# Shaping a minibinder against a bacterial CHRD domain

We start with a 76-residue minibinder of three helices. It lays its first two helices, and the long loop between them, across the β-strands of its target, a bacterial CHRD domain-containing protein.

Starting design: MSKKERKRKLKELIELIIKFVEDRDEVFDDIDPKVYIKKAMEALDILKEENSDEKDLYKEAREELEKLVDKYLEEN

Target: MKRSVKTCLFGLGATLALTFAPVPARAASKNFIALLNGGQETPPTTSDALGVGFFTFDTKTNQLCYRISFTSLQGGRPDTAAHIHGPAAPGVSAAILVTIPETGQAKNNCVTPDATTLKTLKKALLKGMTYANIHSANFPGGEIRGQILPMK

Here is the predicted structure of the unmutated complex.
Amino acid sequence: MKRSVKTCLFGLGATLALTFAPVPARAASKNFIALLNGGQETPPTTSDALGVGFFTFDTKTNQLCYRISFTSLQGGRPDTAAHIHGPAAPGVSAAILVTIPETGQAKNNCVTPDATTLKTLKKALLKGMTYANIHSANFPGGEIRGQILPMK
Amino acid sequence: MSKKERKRKLKELIELIIKFVEDRDEVFDDIDPKVYIKKAMEALDILKEENSDEKDLYKEAREELEKLVDKYLEEN
Repeated sequence: MKRSVKTCLFGLGATLALTFAPVPARAASKNFIALLNGGQETPPTTSDALGVGFFTFDTKTNQLCYRISFTSLQGGRPDTAAHIHGPAAPGVSAAILVTIPETGQAKNNCVTPDATTLKTLKKALLKGMTYANIHSANFPGGEIRGQILPMK
Repeated sequence: MSKKERKRKLKELIELIIKFVEDRDEVFDDIDPKVYIKKAMEALDILKEENSDEKDLYKEAREELEKLVDKYLEEN
């Protein structure tokens, strides 16, 4: 029986590798919701605007995805900024962890924060100790805010 | 907050929540609508306990979602 190194074909190894696709990253996602209003801002605002945010965090890739929609801001003003802050309990102000650069209703994207940000964000997010907020010219410190709550 | 103002905010809040079920996109399209609606109801229960100023709004919003749940569970 002749044993030759030439009988080991890379084609068979490559074929076997193609049959083992990785598990989709979204299967490991944690889900979150925020309900934004003026009463949750620091200080509370008189704004009648309401917002809803849905968030996912993939614990394997550290990807954070967000989708935020809101009603007309006071006086029909456009939003001027949006952020995720933490760590903070309700009624507490905290530093910016994530900037949401999209304007208006285009707040639908994914980011992978840097390792320094992730140390704070991951723990605070899973504990419900983060919040999302939206600023306007009428409320430069923030018009509406909501705690980002885990969906267990 | 007046009853009229609360009814308006209630309608707007329900419409915002339902928008995610109806307007799902590629990023969020793997989320089961009934899971999303149930989690929105849990969030309203938490906010009701933590936000006394709008407690009745969140209670009423939760009740409205509960009435709609069969519709959105069947459209899943």

From helix 1, the binder's Leu16 and Phe20 rest on the surface around target Val52. Binder Phe28, Ile31 and Tyr36 gather around target Phe54, and helix 2 also reaches target Leu35 and Met151. Salt bridges to target Asp48 and Arg26 flank these nonpolar patches.

Each step changes the best design so far, which we call the parent. The structures and binding effects are all computed, and it would take experiments to confirm them.

## Helix 1 and the long loop

We begin with L13I. The binder's Leu13, in helix 1, only grazes target Leu50 and Val52. The replacement is predicted to be severely damaging, and the binder can no longer be placed reliably. Such light contacts hardly explain this, though isoleucine branches close to the backbone and may suit the helix less well.

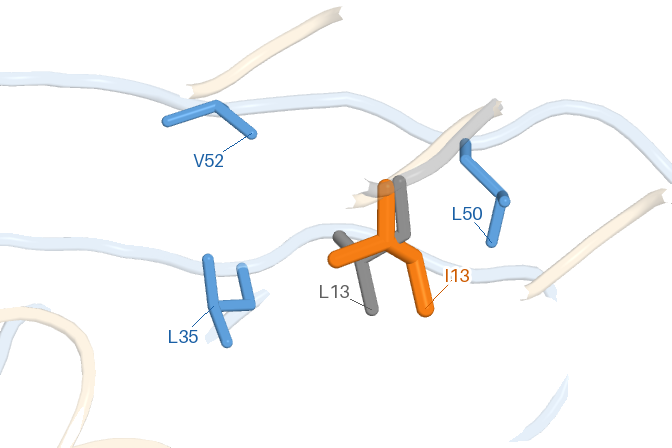
L13I near target Leu35, Leu50 and Val52, with the old side chain in gray, the new one in orange and target residues in blue. Each close-up shows one of several predicted models, with close polar atoms joined by dashes; the discussion ignores those that don't recur across predictions.

Next we pair I17V with I31Q. Ile17 in helix 1 brushes target Val52, while Ile31 in the loop lies against target Phe54. Predicted affinity is lower, with no dependable arrangement of the complex. Both replacements take away nonpolar surface, so either could be responsible.

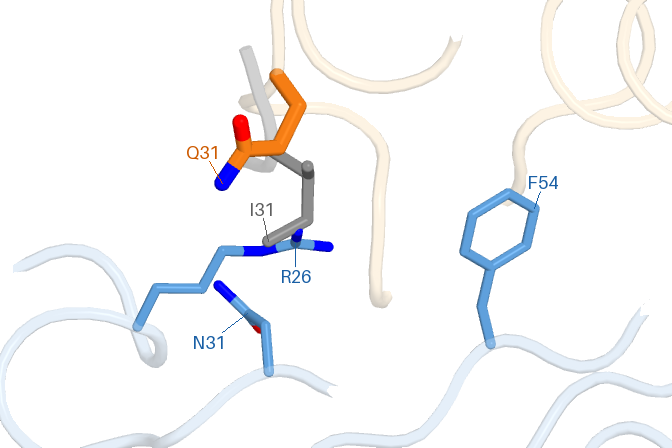
I31Q with target Arg26, Asn31 and Phe54.

Now consider E12D with D30S. Glu12 in helix 1 leans on target Thr71, and Asp30 in the loop forms a salt bridge with target Arg26. Predicted binding is essentially unchanged. Asp12 still reaches Thr71, while Ser30 has no lasting partner, which suggests that the salt bridge is dispensable. We keep the original parent.

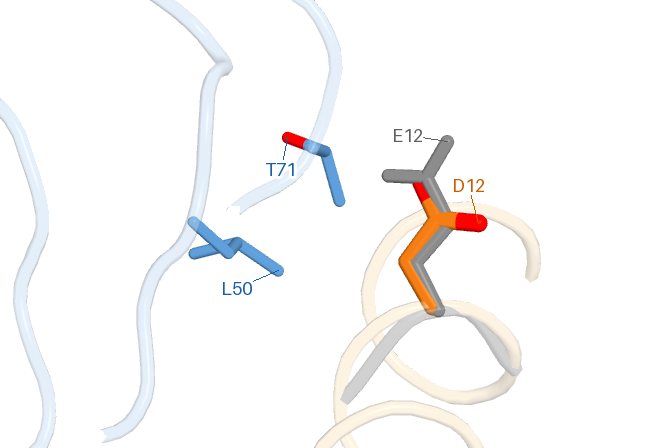
E12D beside target Leu50 and Thr71.

L16F changes a helix 1 leucine that nestles between two stretches of the target, Leu50 to Val52 and Ser69 to Thr71. This variant is expected to be a much weaker binder. Its placement is uncertain, but the rigid ring is plausibly too large for the space leucine fills.

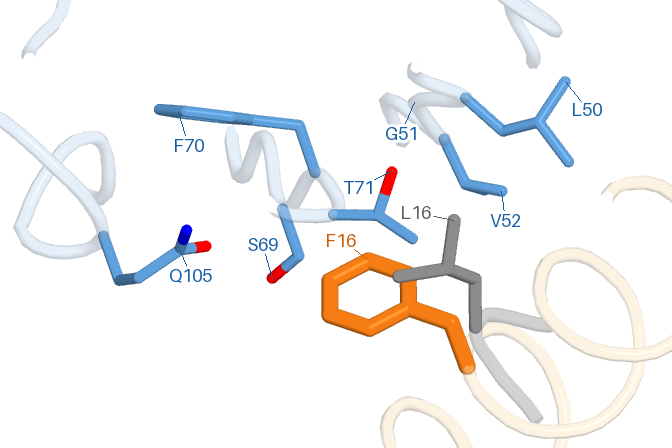
L16F, overlaid on the parent's pose, among target Leu50, Val52, Ser69 and Thr71.

In the loop, we combine D23E and F28N. Asp23 makes a backbone hydrogen bond with target Arg67, and Phe28 spreads over target Phe54, Thr56, Cys65, Tyr66 and Arg67. Predicted binding is reduced, and no clear binding mode emerges. Trading a broad aromatic face for a small amide is a likely cost, though we cannot separate the two replacements.

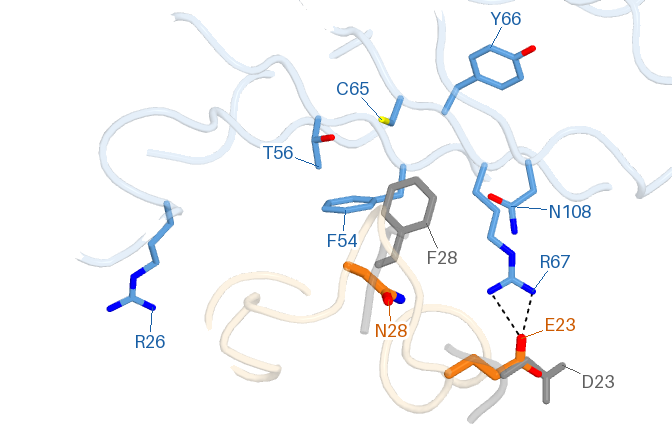
F28N and D23E with target Phe54, Thr56, Cys65, Tyr66 and Arg67.

D25W replaces a loop aspartate that hydrogen-bonds to target Asn108. It is predicted to be damaging, and leaves the complex poorly defined. Tryptophan cannot accept hydrogen bonds as a carboxylate does, which may matter at this polar spot.

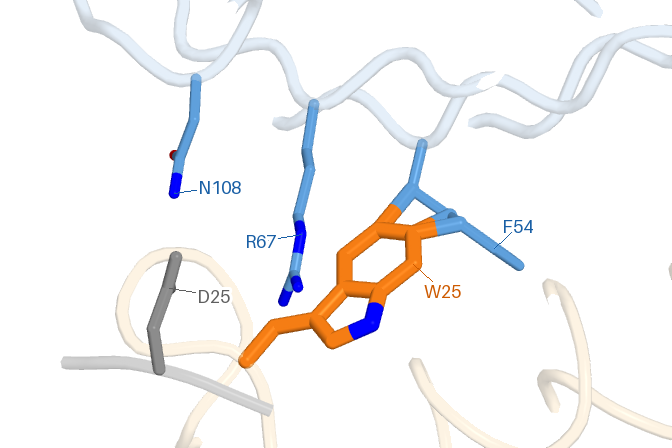
D25W near target Phe54, Arg67 and Asn108.

With L16V we shorten the side chain that reaches toward target Gly51 and Phe70. Predicted affinity is lower. There is no trustworthy pose to inspect, but valine probably leaves some space unfilled, and it is also a poorer helix former.

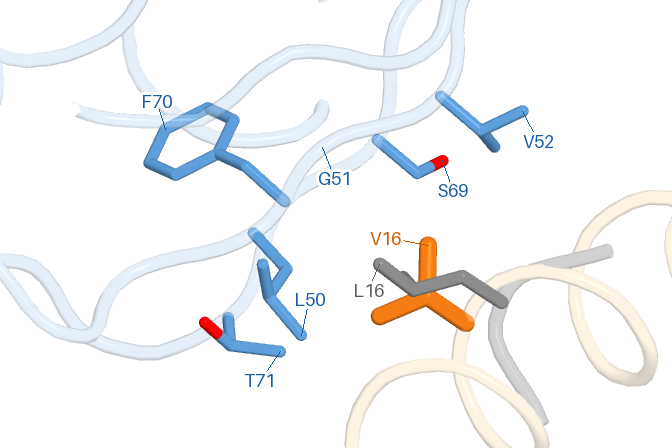
L16V facing target Leu50 to Val52 and Ser69 to Thr71.

What about E26F, at a loop glutamate with no lasting contact on the target? The variant is expected to be a weaker binder, and its position on the target is unresolved. The contacts offer no explanation; perhaps the loop's shape depends on a polar residue here.

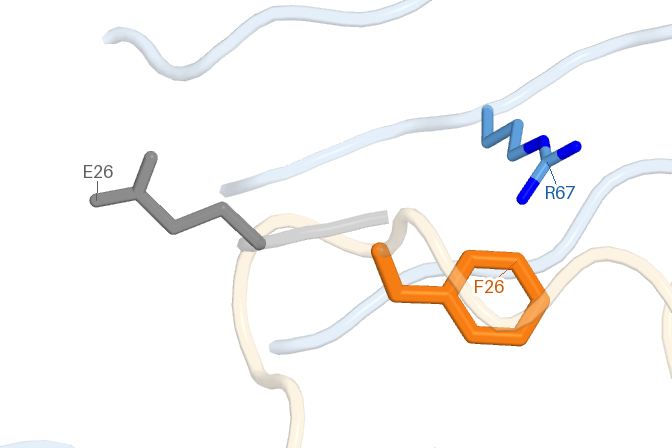
E26F, overlaid on the parent's pose, with target Arg67.

D25R reverses the charge of the loop residue that bonds to target Asn108. Predicted binding is sharply reduced, without a convincing docked structure. Target Arg67 lies nearby, so charge repulsion may add to the loss of the aspartate's hydrogen bond.

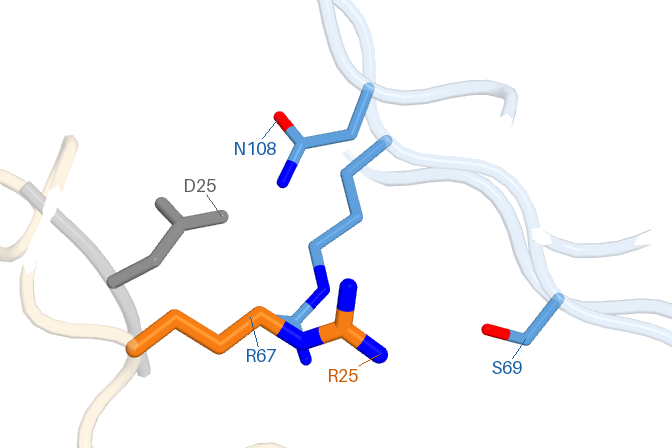
D25R, overlaid on the parent's pose, near target Arg67, Ser69 and Asn108.

Back in helix 1, I17Y enlarges a residue that just skims target Val52. Predicted affinity is far lower, and the binder finds no definite seat. Tyrosine may crowd the interface or disturb the packing of the binder's own helices.

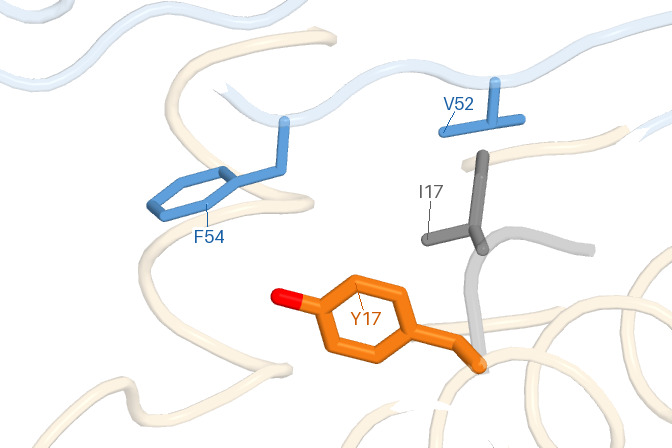
I17Y, overlaid on the parent's pose, beside target Val52 and Phe54.

F28L puts leucine in place of the loop ring that covers target Phe54 and the strand from Cys65 to Arg67. This is predicted to be damaging. The new contacts are uncertain, but being nonpolar seems insufficient here: the ring's reach and flat face probably count too.

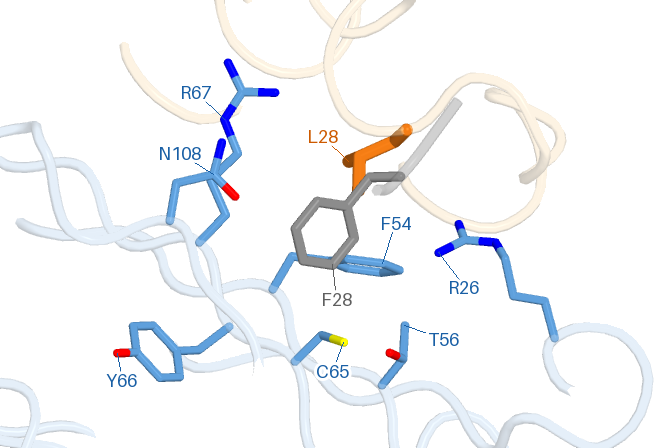
F28L, overlaid on the parent's pose, with target Phe54, Cys65 and Arg67.

L16A trims the leucine between target Leu50, Val52 and Thr71 to a methyl group. Predicted binding is reduced, and the pose is again in doubt. Alanine favors helices, so lost packing is the likelier cause.

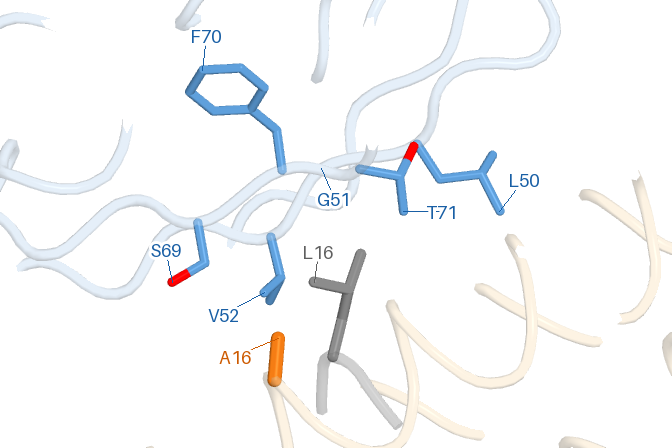
L16A opposite target Leu50, Val52, Ser69 and Thr71.

With D25F, the loop's hydrogen-bond partner for target Asn108 becomes a phenylalanine. We expect a weaker binder from the calculation, which settles on no reliable geometry. Tryptophan, arginine and phenylalanine all fall short of aspartate, suggesting that this position suits a small, acidic side chain.

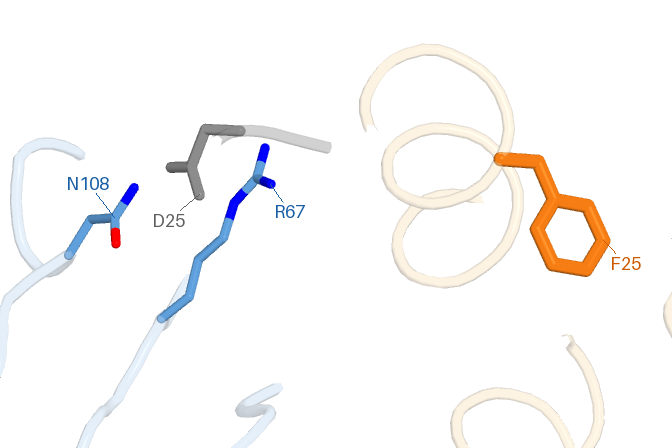
D25F, overlaid on the parent's pose, near target Arg67 and Asn108.

## The helices and the strand carrying target Arg67

Still working from the starting design, we make K19H and E42R together. Lys19 in helix 1 has only a glancing contact with target Arg67, and Glu42 in helix 2 has no regular target partner. The pair is predicted to be strongly advantageous, and this design becomes the parent.

His19 now hydrogen-bonds to Arg67, while Arg42 still makes no persistent contact. Elsewhere, binder Phe28 picks up target Phe55, and binder Ile46 leaves target Leu149. A mostly neutral histidine could relieve repulsion between lysine and arginine while accepting a hydrogen bond. But Arg42 could also help, through overall charge or the binder's fold, so the credit belongs to the pair.

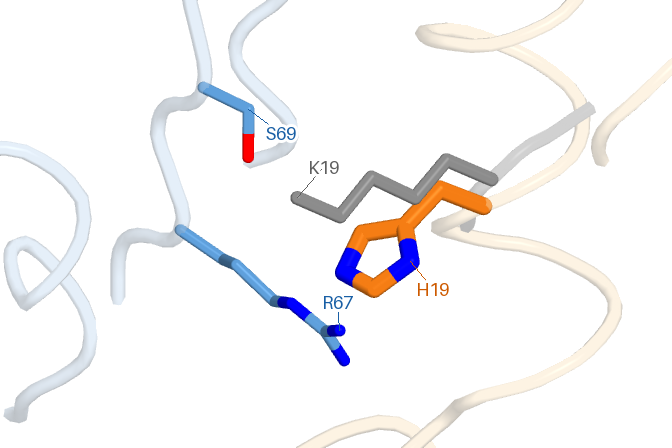
K19H beside target Arg67 and Ser69.

On this parent, F20A removes a helix 1 ring that spans two target strands, at Val52 to Phe54 and Arg67 to Ser69. Predicted affinity is much lower. Ala20 keeps only a contact with Phe54 and a backbone hydrogen bond to Arg67. Binder Ile17 and Leu47 gain target Leu35 and Gln40, respectively, but binder Lys9, Leu16 and Phe28 lose their packing against target Leu50, Thr71 and Cys65. The ring appears both to fill the center of the interface and to keep its neighbors seated.

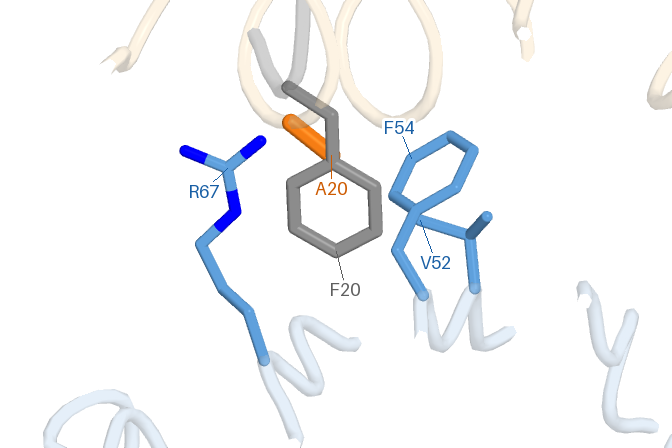
F20A with target Val52, Phe54 and Arg67.

We then combine L16E and E54K. Leu16 occupies its niche by target Leu50 and Val52, while the binder's Glu54, in the loop before helix 3, lightly meets target Asn37. Predicted binding is greatly reduced, with no credible placement. Burying a charge at position 16 is the natural suspect, although E54K may contribute.

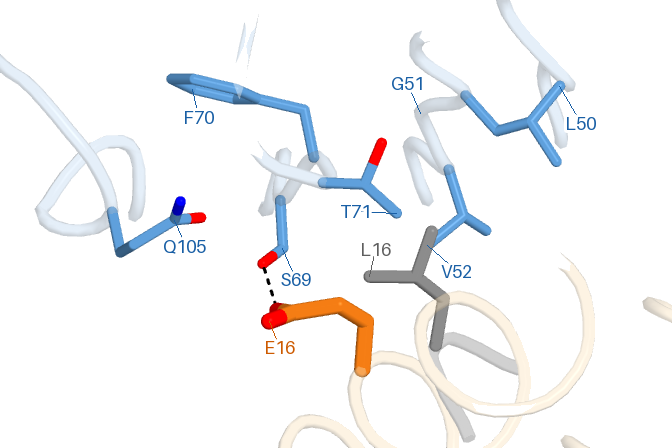
L16E among target Leu50, Val52, Ser69 and Thr71.

## Helix 2 and the loop beyond it

K39Y changes a helix 2 lysine that lies along target Met151 and hydrogen-bonds to the backbone of Met151 and Lys152. Predicted affinity is higher, so we carry Tyr39 forward. The tyrosine rests on Met151 without those hydrogen bonds. Meanwhile, binder Asp25 gains a salt bridge to target Arg67, and binder Phe20 loses touch with target Ile68. Aromatic rings pair well with methionine, and that packing may be worth more than hydrogen bonds for which water competes.

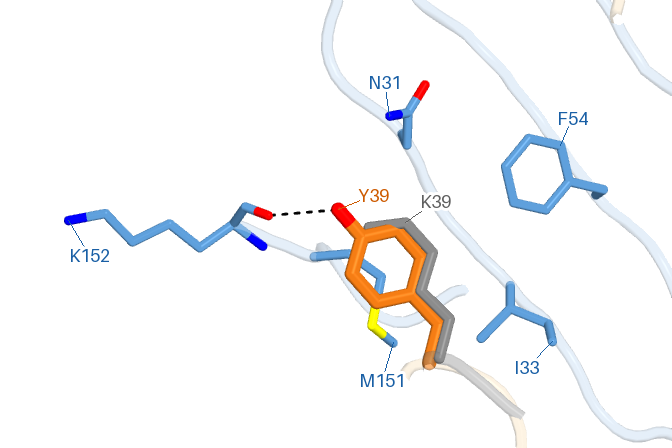
K39Y near target Ile33, Phe54, Met151 and Lys152.

N51Q adds a methylene to a binder asparagine in the loop after helix 2, where it scarcely reaches target Asn37. Predicted binding is improved, and this variant takes over as the parent. Gln51 lies against target Gly39, perhaps thanks to its longer reach. Binder Ile17 gains target Leu35, and binder Phe20 gains target Ile68 and Ser69. In the long loop, Val27 gives up target Cys110, and Phe28 gives up target Thr56 and Cys65. The benefit may therefore come partly from a broader resettling.

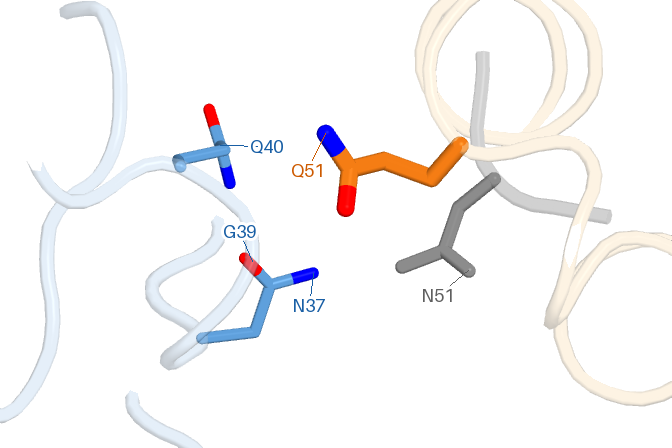
N51Q with target Asn37, Gly39 and Gln40.

## Helix 1 at target Leu50 and Val52

L16N puts an amide of roughly leucine's size into the niche lined by target Leu50 to Val52 and Ser69 to Thr71. The replacement is predicted to be highly damaging, and the complex loses its well-defined arrangement. Asparagine would probably have to shed water here without finding good hydrogen-bond partners in return.

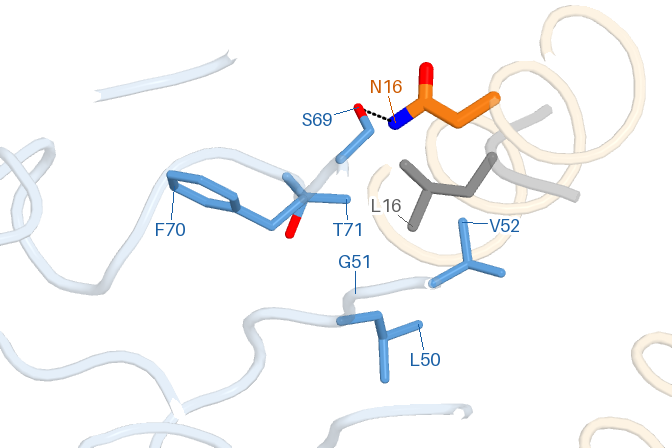
L16N facing target Leu50, Val52, Ser69 and Thr71.

## The interface as a whole

The best design carries K19H, K39Y, E42R and N51Q. It is expected to be a much stronger binder than the starting design, and its interface is modelled with confidence.

Final design: MSKKERKRKLKELIELIIHFVEDRDEVFDDIDPKVYIKYAMRALDILKEEQSDEKDLYKEAREELEKLVDKYLEEN

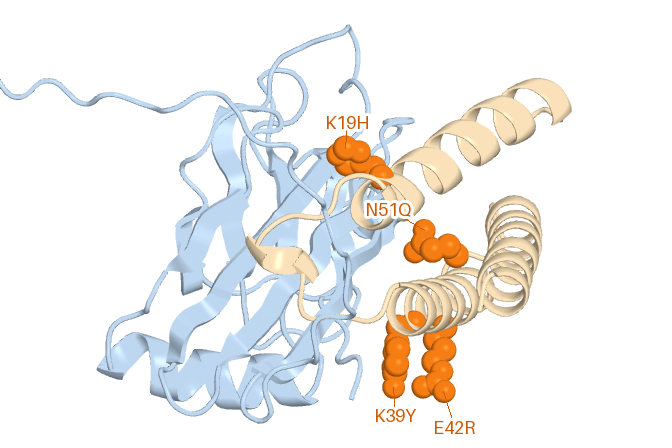
The final complex, with the target in pale blue, the binder in pale orange and the side chains that differ from the start as orange spheres.

So what does this target want? The predictions favor a closely fitted nonpolar center. At binder position 16 that means leucine, which outperforms the larger, smaller and polar alternatives tried. It also means phenylalanine at 20, across the target's strands, and at 28, against target Phe54. Leu13 and Ile17 are best kept, however light their initial contacts look.

Around target Arg67 and Asn108, the predictions favor hydrogen-bond acceptors without positive charge: aspartate at binder position 25, and histidine at 19, tested only alongside Arg42. Toward the edges, they favor tyrosine at binder position 39 against target Met151, and glutamine at 51 reaching target Gly39, while the salt bridge to target Arg26 appears optional. They argue against shrinking the central rings, putting polar groups at position 16, placing bulk or positive charge at 25, and adding an aromatic ring at 17 or 26.